# A nanobody against an adenine-specific DNA methyltransferase

Target sequence: MTAPILQHFIAQRPAGGFDMIMADPPWSFENWSQAGEAKNAKAQYACTSLNWIKDLPVSALAADNAVLWLWATNPMLREAIDVMDSWGFAFKTAGHWVKRTRHGKLAFGTGYILRSAGEPFLIGTRGAPRCARTVRSVVDGPIREHSRKPDEAFVAAEALLPHARRIELFSRQSRPGWESWGDEAGKFDPIDPKEAV

Starting nanobody sequence: QVQLQESGGGLVQAGGSLRLSCAASGNISSFNFLGWYRQAPGKEREFVAGIFFGDTKYADSVKGRFTISRDNAKNTVYLQMNSLKPEDTAVYYCAAGGWYDPEIYWGQGTQVTVSS

Predicted starting complex, target first:
């Protein structure tokens, strides 16, 4: 864990911490095979990338009683649970985004065994957050450009904890009522003093 | 498409220093990961140092001796290697990865040989 991200999280944290944390780490290394030298190099990249995700100081953002909403992929479910544990959240339950096309049909995506029609998310807790008992484990919403998650997921997260202080990690767009952390290459470059904070 | 070219390798005596450079043909500011790996003969390629979303990480074997940095204006990533040991002998590869469009790019490698 390096000091620049920890310092940034401490500065971004409201008094008492965030009650709701939604995170969408890119699971870009999920489909690698083990053959050959090129695959060995990709495996090493995947391992170091996963270790960096696990080492993020997410617990420094969290309130004493908090919910983690962690987006995952089916091939990386074990790794996602390990990430949740590393961030200081105990796994409690899972849900699924049922993906809709622009015409309202169930998605018919890719896959080696099943054609993808949704994405899983994991719910973990820290302490004893008081969650509303009205939110179902299915989010039904349209596919978005750039692999963005549906607005319906944020509505569900808001309904789960209506008065939460909220942050989205690995964010690609700002939203009213949500703090954002997510960065493109170069923003945390140690050479640029503005982005090194 | 980004092409990466390492330079700065060579022969150095134990305890010495080298600075590796990795010049990119494209804009490195768009990558969430920039790093260095190394591969000794007969061994698997291993992580040395990386910049993940501006955050630096090092393998335990090089902590305190190696420093990774970048210069966005020059599209260059550096690895400053101090207190070199014979165990650091390897081909060093630069790597760059986009977090949301997960192509990983590798350089051709540069040889570092540390003599005792």
């Amino acid at each position: 864990m390096t000091a620049p991200i920890l310092q940034h999280f401490i500065a971004q944290r409201p008094a008492g911490g965030f009650d709701m944390i939604m995170a969408d780490p890119p699971w870009s290394f999920e489909n690698w095979s083990q053959a050959g030298e090129a695959k060995n190099a990709k495996a090493q990249y995947a391992c170091t990338s996963l270790n960096w995700i696990k080492d993020l100081p997410v617990s420094a953002l969290a309130a004493d009683n908090a919910v983690l909403w962690l987006w995952a992929t089916n091939p990386m479910l074990r790794e996602a649970i390990d990430v949740m544990d590393s961030w200081g959240f105990a796994f409690k339950t899972a849900g699924h985004w049922v993906k809709r096309t622009r015409h309202g049909k169930l998605a018919f995506g890719t896959g080696y065994i099943l054609r993808s029609a949704g994405e899983p998310f994991l719910i973990g807790t820290r302490g004893a957050p008081r969650c509303a008992r009205t939110v179902r484990s299915v989010v039904d919403g349209p596919i978005r450009e750039h692999s963005r998650k549906p607005d319906e997921a944020f509505v569900a997260a808001e309904a789960l904890l209506p008065h939460a202080r909220r942050i989205e990690l690995f964010s690609r767009q700002s939203r009213p009522g949500w703090e954002s952390w997510g960065d493109e290459a170069g923003k945390f470059d140690p050479i640029d003093p503005k982005e090194a904070v | 498409q980004v092409q990466l070219q390492e330079s700065g390798g060579g022969l150095v005596q134990a305890g010495g220093s080298l600075r590796l450079s990795c010049a990119a043909s494209g804009n490195i500011s768009s990558f969430n990961f920039l790093g260095w790996y190394r591969q000794a003969p007969g061994k698997e390629r291993e992580f040395v140092a990386g910049i993940f979303f501006g955050d630096t990480k090092y393998a335990d074997s090089v902590k305190g001796r190696f420093t990774i940095s970048r210069d966005n204006a020059k599209n260059t990533v550096y690895l400053q290697m101090n207190s070199l040991k014979p165990e650091d002998t390897a081909v060093y590869y630069c790597a760059a990865g986009g977090w949301y469009d997960p192509e990983i790019y590798w350089g051709q490698g540069t040889q570092v040989t540390v003599s005792s």

The target is a Pseudomonadota protein, or possibly one domain of it, annotated as a transcriptional activator and adenine-specific DNA methyltransferase. The binder is a 116-residue nanobody, numbered sequentially and not by an antibody scheme. All structures and binding effects here are computed, not measured.

The site includes a helical surface, where target Y45, T48, S49 and W52 meet the binder's CDR loops and framework. Target loops contribute T2, P26, F170, R172 and D189. Each variant adds three mutations to the running best, initially the starting design, so its outcome belongs to all three together.

## CDR2 and the surface around target W52

If the binder undergoes F52I, G54N and P102I, its complex with the target is predicted to form far less readily. In the starting design, binder F52 lies against target T48, S49 and W52, while binder G54 has no steady partner and P102 only grazes target S28. The variant has no reliable pose, so its new contacts are unknown. Isoleucine is hydrophobic but lacks a flat ring, which may matter beside a tryptophan.

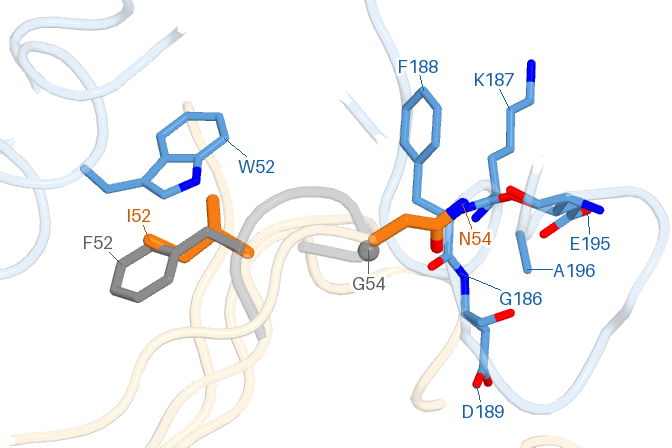
F52I and G54N overlaid on the earlier pose, with old side chains gray, new ones orange, and target residues including W52, F188 and D189 blue. Here and below, any dashes link polar atoms that lie close in one sampled model; the description keeps to bonds found in a majority of the models.

The combination F52N, F53L and G54A is predicted to be strongly unfavorable for binding. Binder F53 normally rests on target W52, F170 and D183, so target W52 is met by two neighboring rings. Removing both plausibly explains why no clear binding position emerges.

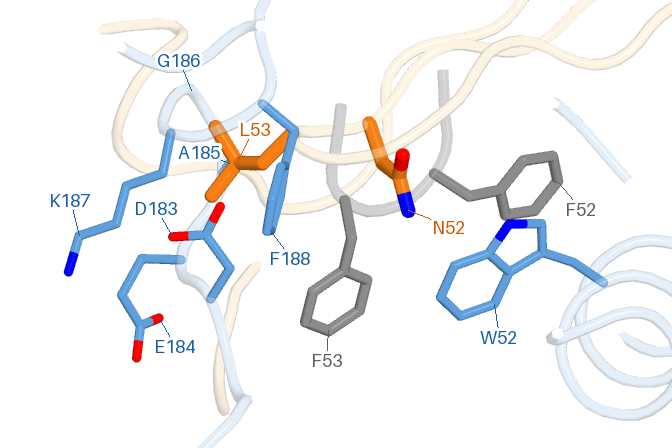
F53L and F52N overlaid on the earlier pose, near target W52, D183 and F188.

Due to N32R, F33Q and F53T, the modelled interaction is severely undermined. In CDR1, binder N32 starts with a hydrogen bond to the backbone of target D183, and binder F33 leans on target Y45. The variant cannot be placed with confidence. Exchanging two phenylalanines for polar residues probably sacrifices packing on two separate patches.

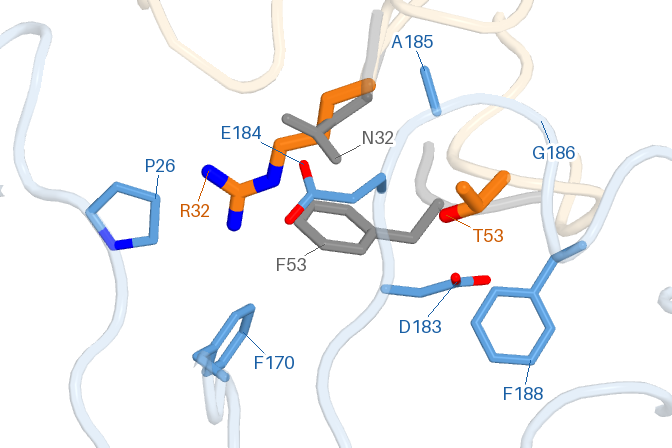
F53T and N32R overlaid on the earlier pose, with target P26, F170 and D183.

With F52N, F53Y and K57R, the complex is expected to form far less readily. Binder K57 lies along target W52 and forms a salt bridge with target D55. Arginine keeps that charge and tyrosine keeps a ring at binder position 53, yet no dependable pose results. Suspicion falls on F52N, although conservative mutations can also fit poorly.

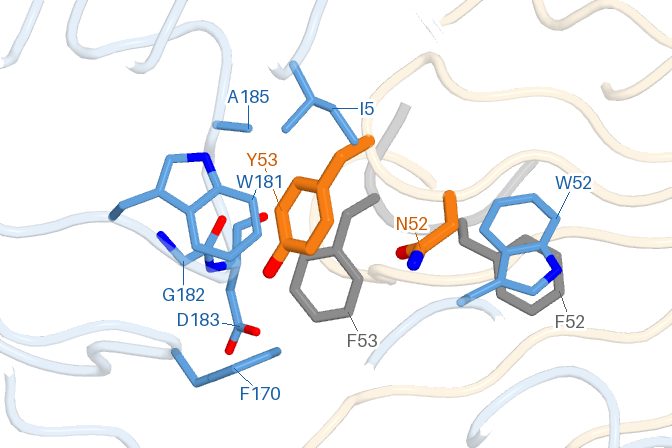
F53Y and F52N with target I5, W52, F170 and W181.

Together, F33K, F52N and D55E are computed to be highly unfavorable for binding. The binder's own D55 hydrogen-bonds to target T2 and W52 and also touches target I5. Glutamate carries the same charge one carbon farther out, which could spoil that geometry. Two rings disappear as well, and the variant's placement is uncertain.

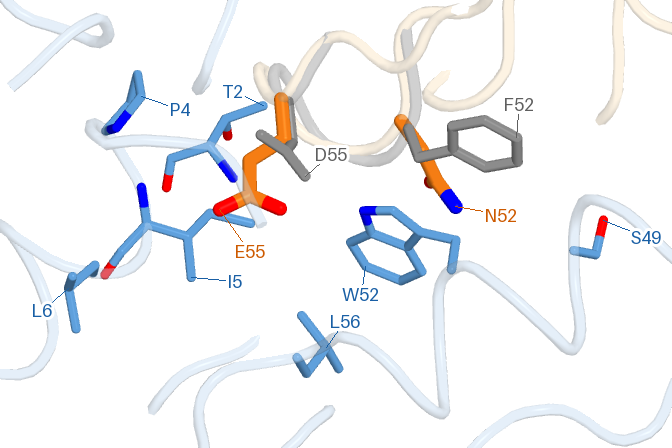
D55E and F52N overlaid on the earlier pose, beside target T2, I5 and W52.

F31N, D55W and G97F greatly undermine the predicted interaction. Binder F31 has no steady contact to lose, and binder G97 only brushes target Y45. Tryptophan cannot accept hydrogen bonds as aspartate does, and phenylalanine needs much more room than glycine. Either could contribute, but there is no trustworthy pose to distinguish them.

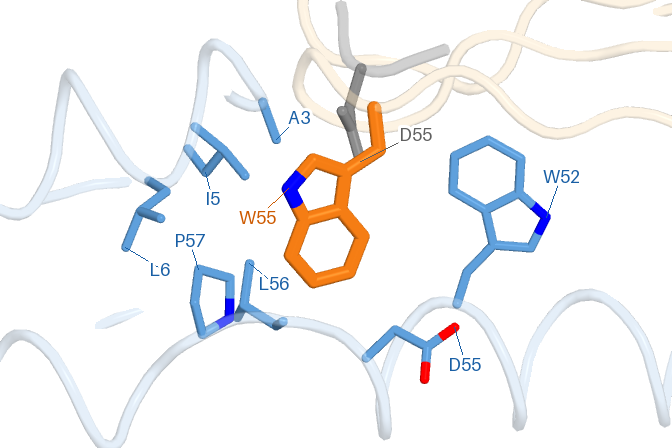
D55W among target I5, L6, W52 and L56.

## The CDR loops between target W52 and R172

If the binder takes on S29M, F33Y and Y100I, the complex is predicted to form much less readily. Beforehand, binder Y100 rests against target R172, binder F33 meets target Y45, and binder S29 scarcely reaches target A185. Afterward, the binding position is unresolved. The added hydroxyl at binder position 33 or the branched side chain at 100 may be hard to accommodate.

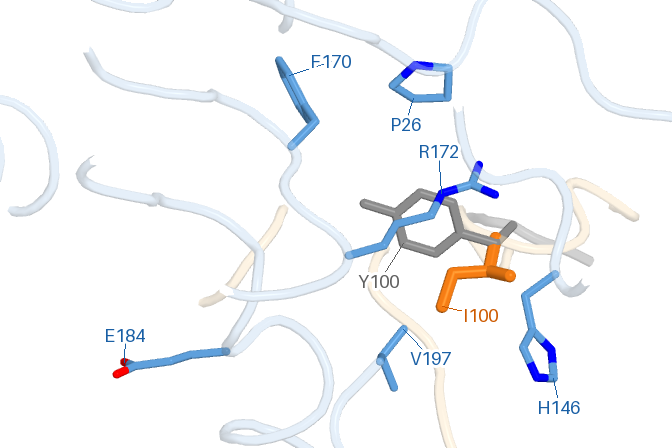
Y100I with target P26, F170 and R172.

The set S29I, F53R and Y100W is expected to be very unfavorable for binding. Tryptophan could in principle stack against target R172, but no convincing pose supports this. Meanwhile, F53R brings a charge to a position flanked by target W52 and F170, where shedding water is likely to be costly.

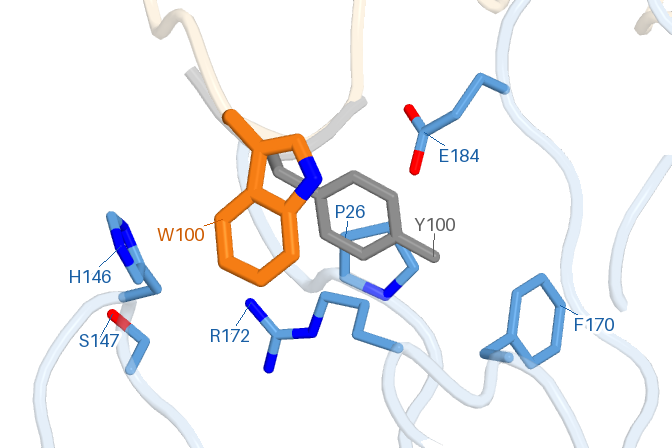
Y100W overlaid on the earlier pose, near target S147, F170 and R172.

Due to F52M, F53I and G54A, the computed interaction is badly weakened. The binder side chains that faced target W52 remain hydrophobic, yet the variant finds no well-defined position. This suggests that ring shape matters beyond hydrophobicity, although replacing binder G54 could also restrict the loop's backbone.

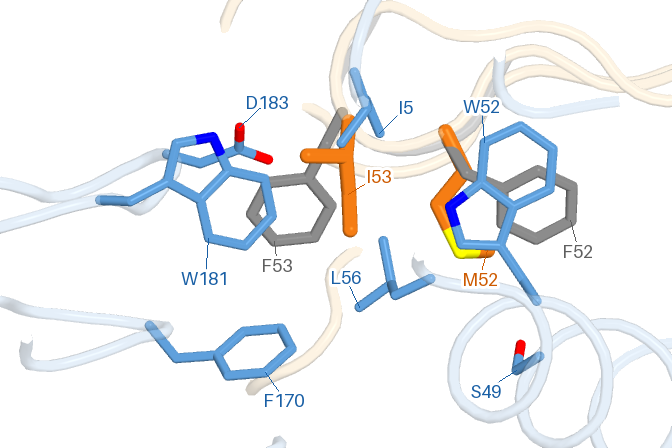
F53I and F52M with target S49, W52 and F170.

After D55L, T56D and W99Y, the complex is expected to form far less readily. Binder W99 initially contacts target P26, S49, W52 and I53, while binder T56 just skims target T2. The new contacts cannot be assigned. Leucine has no polar group for target T2 and W52, and an aspartate one position along presumably does not compensate.

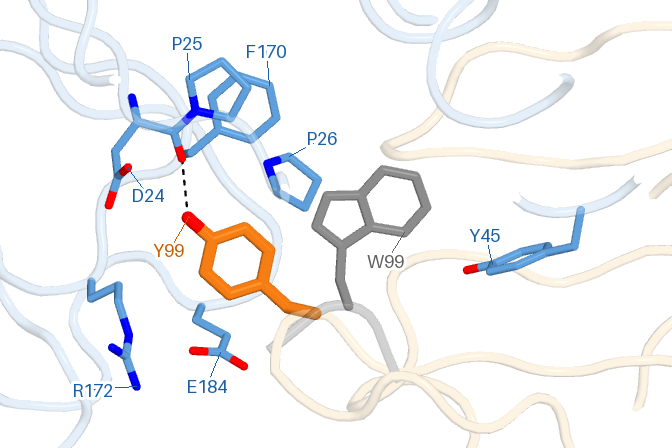
W99Y with target P26, Y45, F170 and R172.

S30D, F52I and Y100H are jointly predicted to be strongly unfavorable for binding. Binder S30 has only a glancing contact with target A185, whereas the other two mutations alter side chains lying on target W52 and R172. No reliable pose emerges, as with every variant so far that removes the ring of binder F52. The starting design remains the running best.

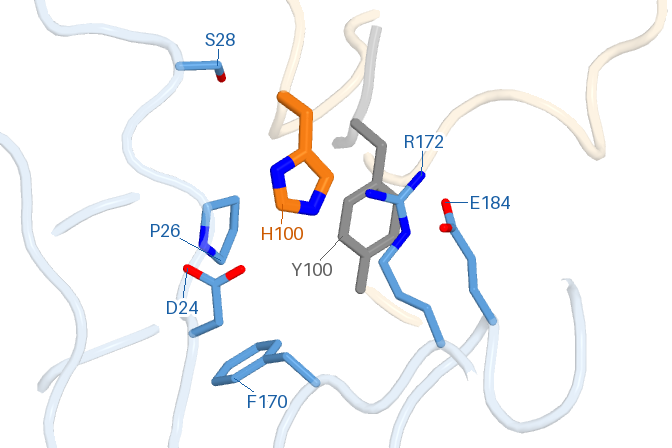
Y100H with target D24, P26 and R172.

## Target Y45 and the loops bearing P26 and R172

Due to S30R, F33I and Y100G, the predicted interaction is reinforced, and this variant becomes the running best. Binder I33 keeps the contact with target Y45, so that position does not require a ring. Binder R30 has no steady partner. Binder G100 gives up the tyrosine's packing on target R172 and only brushes target S147.

The pose shifts, and binder W99 gains target F170 and R172 while leaving target S49. Binder Y37 loses its hydrogen bond to target T48, and binder F53 leaves target D183. One reading is that removing bulk at position 100 lets CDR3 settle differently, though glycine's contribution is not isolated.

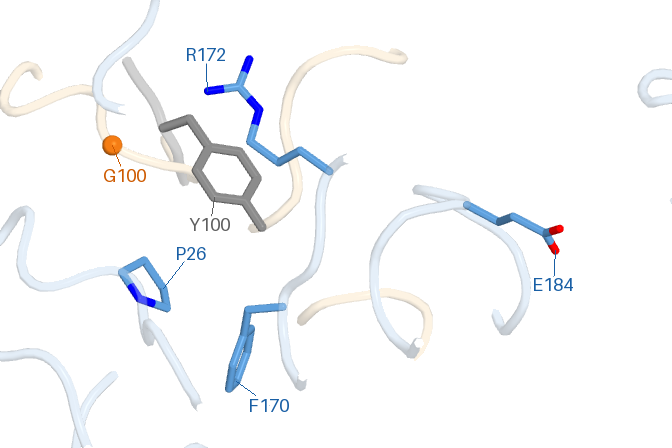
Y100G with target P26, F170, R172 and E184.

If this running best undergoes I33P, K57L and G100Y, its complex is predicted to form far less readily. Binder P33 and L57 still meet target Y45 and W52, respectively, and the restored tyrosine contacts target P26, R172 and F188. However, the pose moves: binder Q39 and D55 lose their respective hydrogen bonds to target E37 and W52, and binder F53 loses contact with target P26. The local gain appears to be outweighed by losses elsewhere.

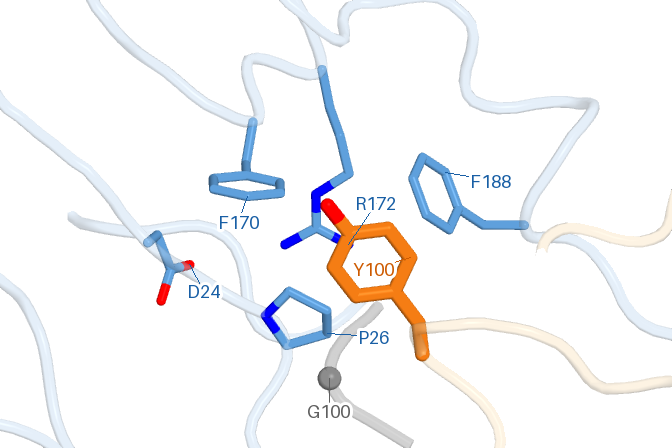
G100Y with target P26, R172 and F188.

The combination S29E, F53L and G97D is computed to be very unfavorable for binding. In the running best, binder F53 sits among target P26, W52, F170 and W181, a cluster of rings that leucine probably fills less well. G97D adds a charge near target Y45, while binder S29 has no steady contact to give up. The variant's own pose is uncertain.

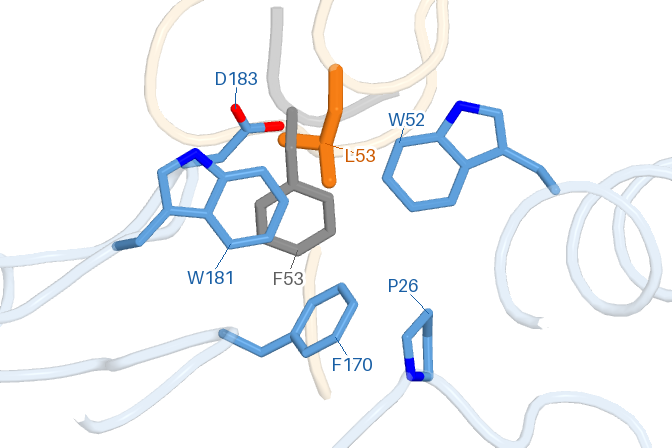
F53L among target P26, W52, F170 and W181.

## CDR2 beside target P190, and the neighboring CDRs

Due to T56S, G100L and D101G, the modelled interaction is greatly undermined. Binder S56 loses the threonine's contact with target P190, and binder L100 hardly reaches target R172. In a shifted pose, the backbones of binder G101 and G97 gain hydrogen bonds to target S28 and Y45, respectively, but binder R70 loses its packing and salt bridge with target D189. The new bonds apparently do not repay the losses along that target loop.

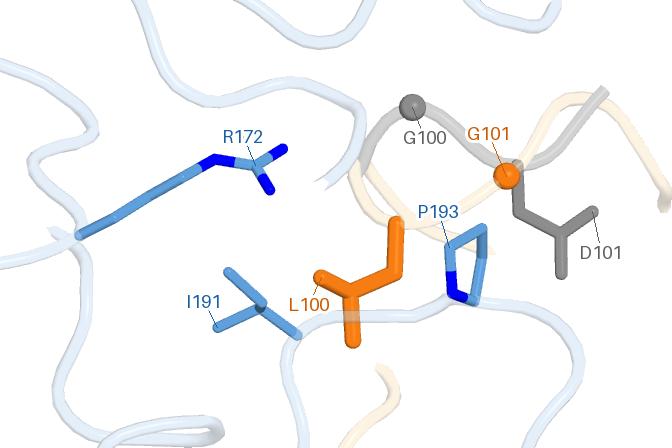
G100L and D101G, with the old binder overlaid on the new pose, near target R172, I191 and P193.

If the binder undergoes I51L, F52Y and W99A, the complex is predicted to form more readily, making this variant the running best. Binder L51 keeps target P190 and adds target D189. Binder Y52 preserves the ring's contacts with target T48, S49 and W52 and gains a hydrogen bond to T48. Tyrosine seems well suited to this patch of aromatic surface and hydroxyl groups.

Binder A99 gives up the tryptophan's packing on target D24, F170 and R172, but its backbone hydrogen-bonds to that arginine. Binder F53 also gains target G182. Any of these changes may contribute.

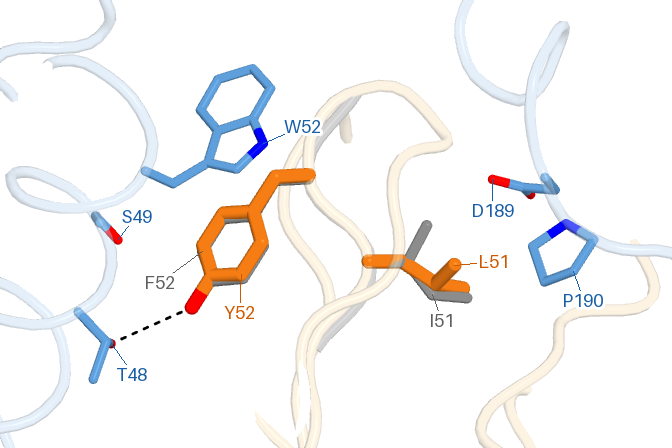
F52Y and I51L with target T48, S49, W52, D189 and P190.

I33V, G54N and K57E are together predicted to be strongly unfavorable for binding, and are not kept. Valine shortens a side chain that spans target P26 and Y45. Asparagine adds bulk where binder G54 skims target F188, D189 and P190, and glutamate reverses a charge beside target W52. Without a reliable pose, the contacts cannot identify the cause.

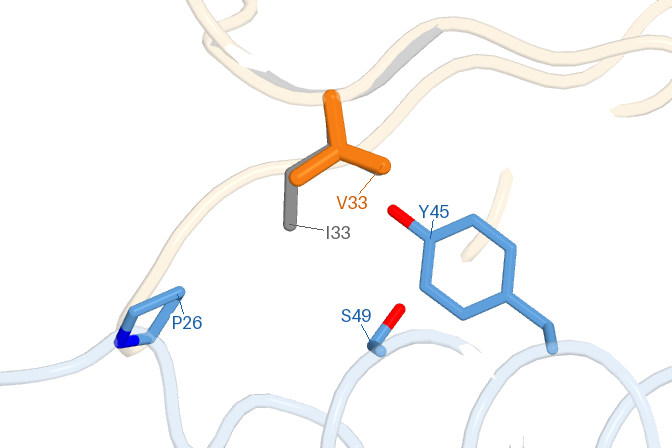
I33V overlaid on the earlier pose, with target P26, Y45 and S49.

## The interface as a whole

The best design carries S30R, F33I, I51L, F52Y, W99A and Y100G. It is predicted to bind far better than the starting nanobody, and its interface is modelled with confidence.

Final sequence: QVQLQESGGGLVQAGGSLRLSCAASGNISRFNILGWYRQAPGKEREFVAGLYFGDTKYADSVKGRFTISRDNAKNTVYLQMNSLKPEDTAVYYCAAGGAGDPEIYWGQGTQVTVSS

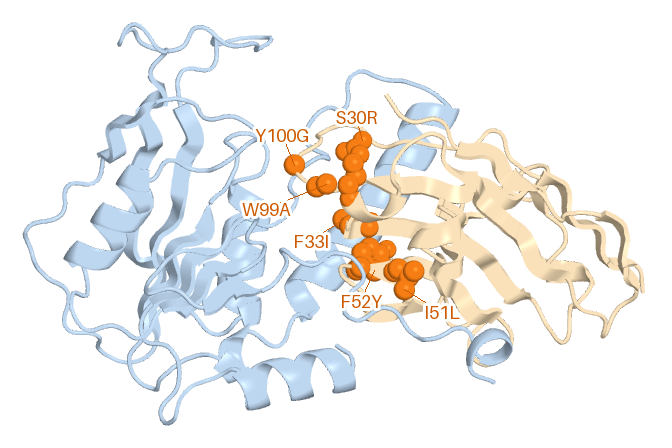
The whole final complex, with the target pale blue, the binder pale orange, and side chains that differ from the start as orange spheres.

The predictions favor two aromatic residues in CDR2: binder Y52, which packs against target W52 and hydrogen-bonds to target T48, and binder F53, which sits among target P26, W52, F170 and W181. Around them, the favored binder keeps a small G54, a D55 that hydrogen-bonds to target T2 and W52, and a K57 lying along that tryptophan. Binder L51, T56 and R70 hold the target loop at D189 and P190 through packing and a salt bridge.

Target Y45 is best served by nonpolar surfaces, supplied by binder I33, Y37, A95, I104 and W106, while binder E44 and R45 hydrogen-bond to target N40. At binder positions 99 and 100, the predictions favor small residues whose backbones bond to target R172 and S147.

They disfavor variants that remove the ring at binder position 52, replace binder F53, G54, D55 or K57, or add bulk or charge at binder G97. Because mutations always come in groups, these cautions are inferences. A new contact is worth having only if the rest of the predicted interface does not pay more for it than it gains.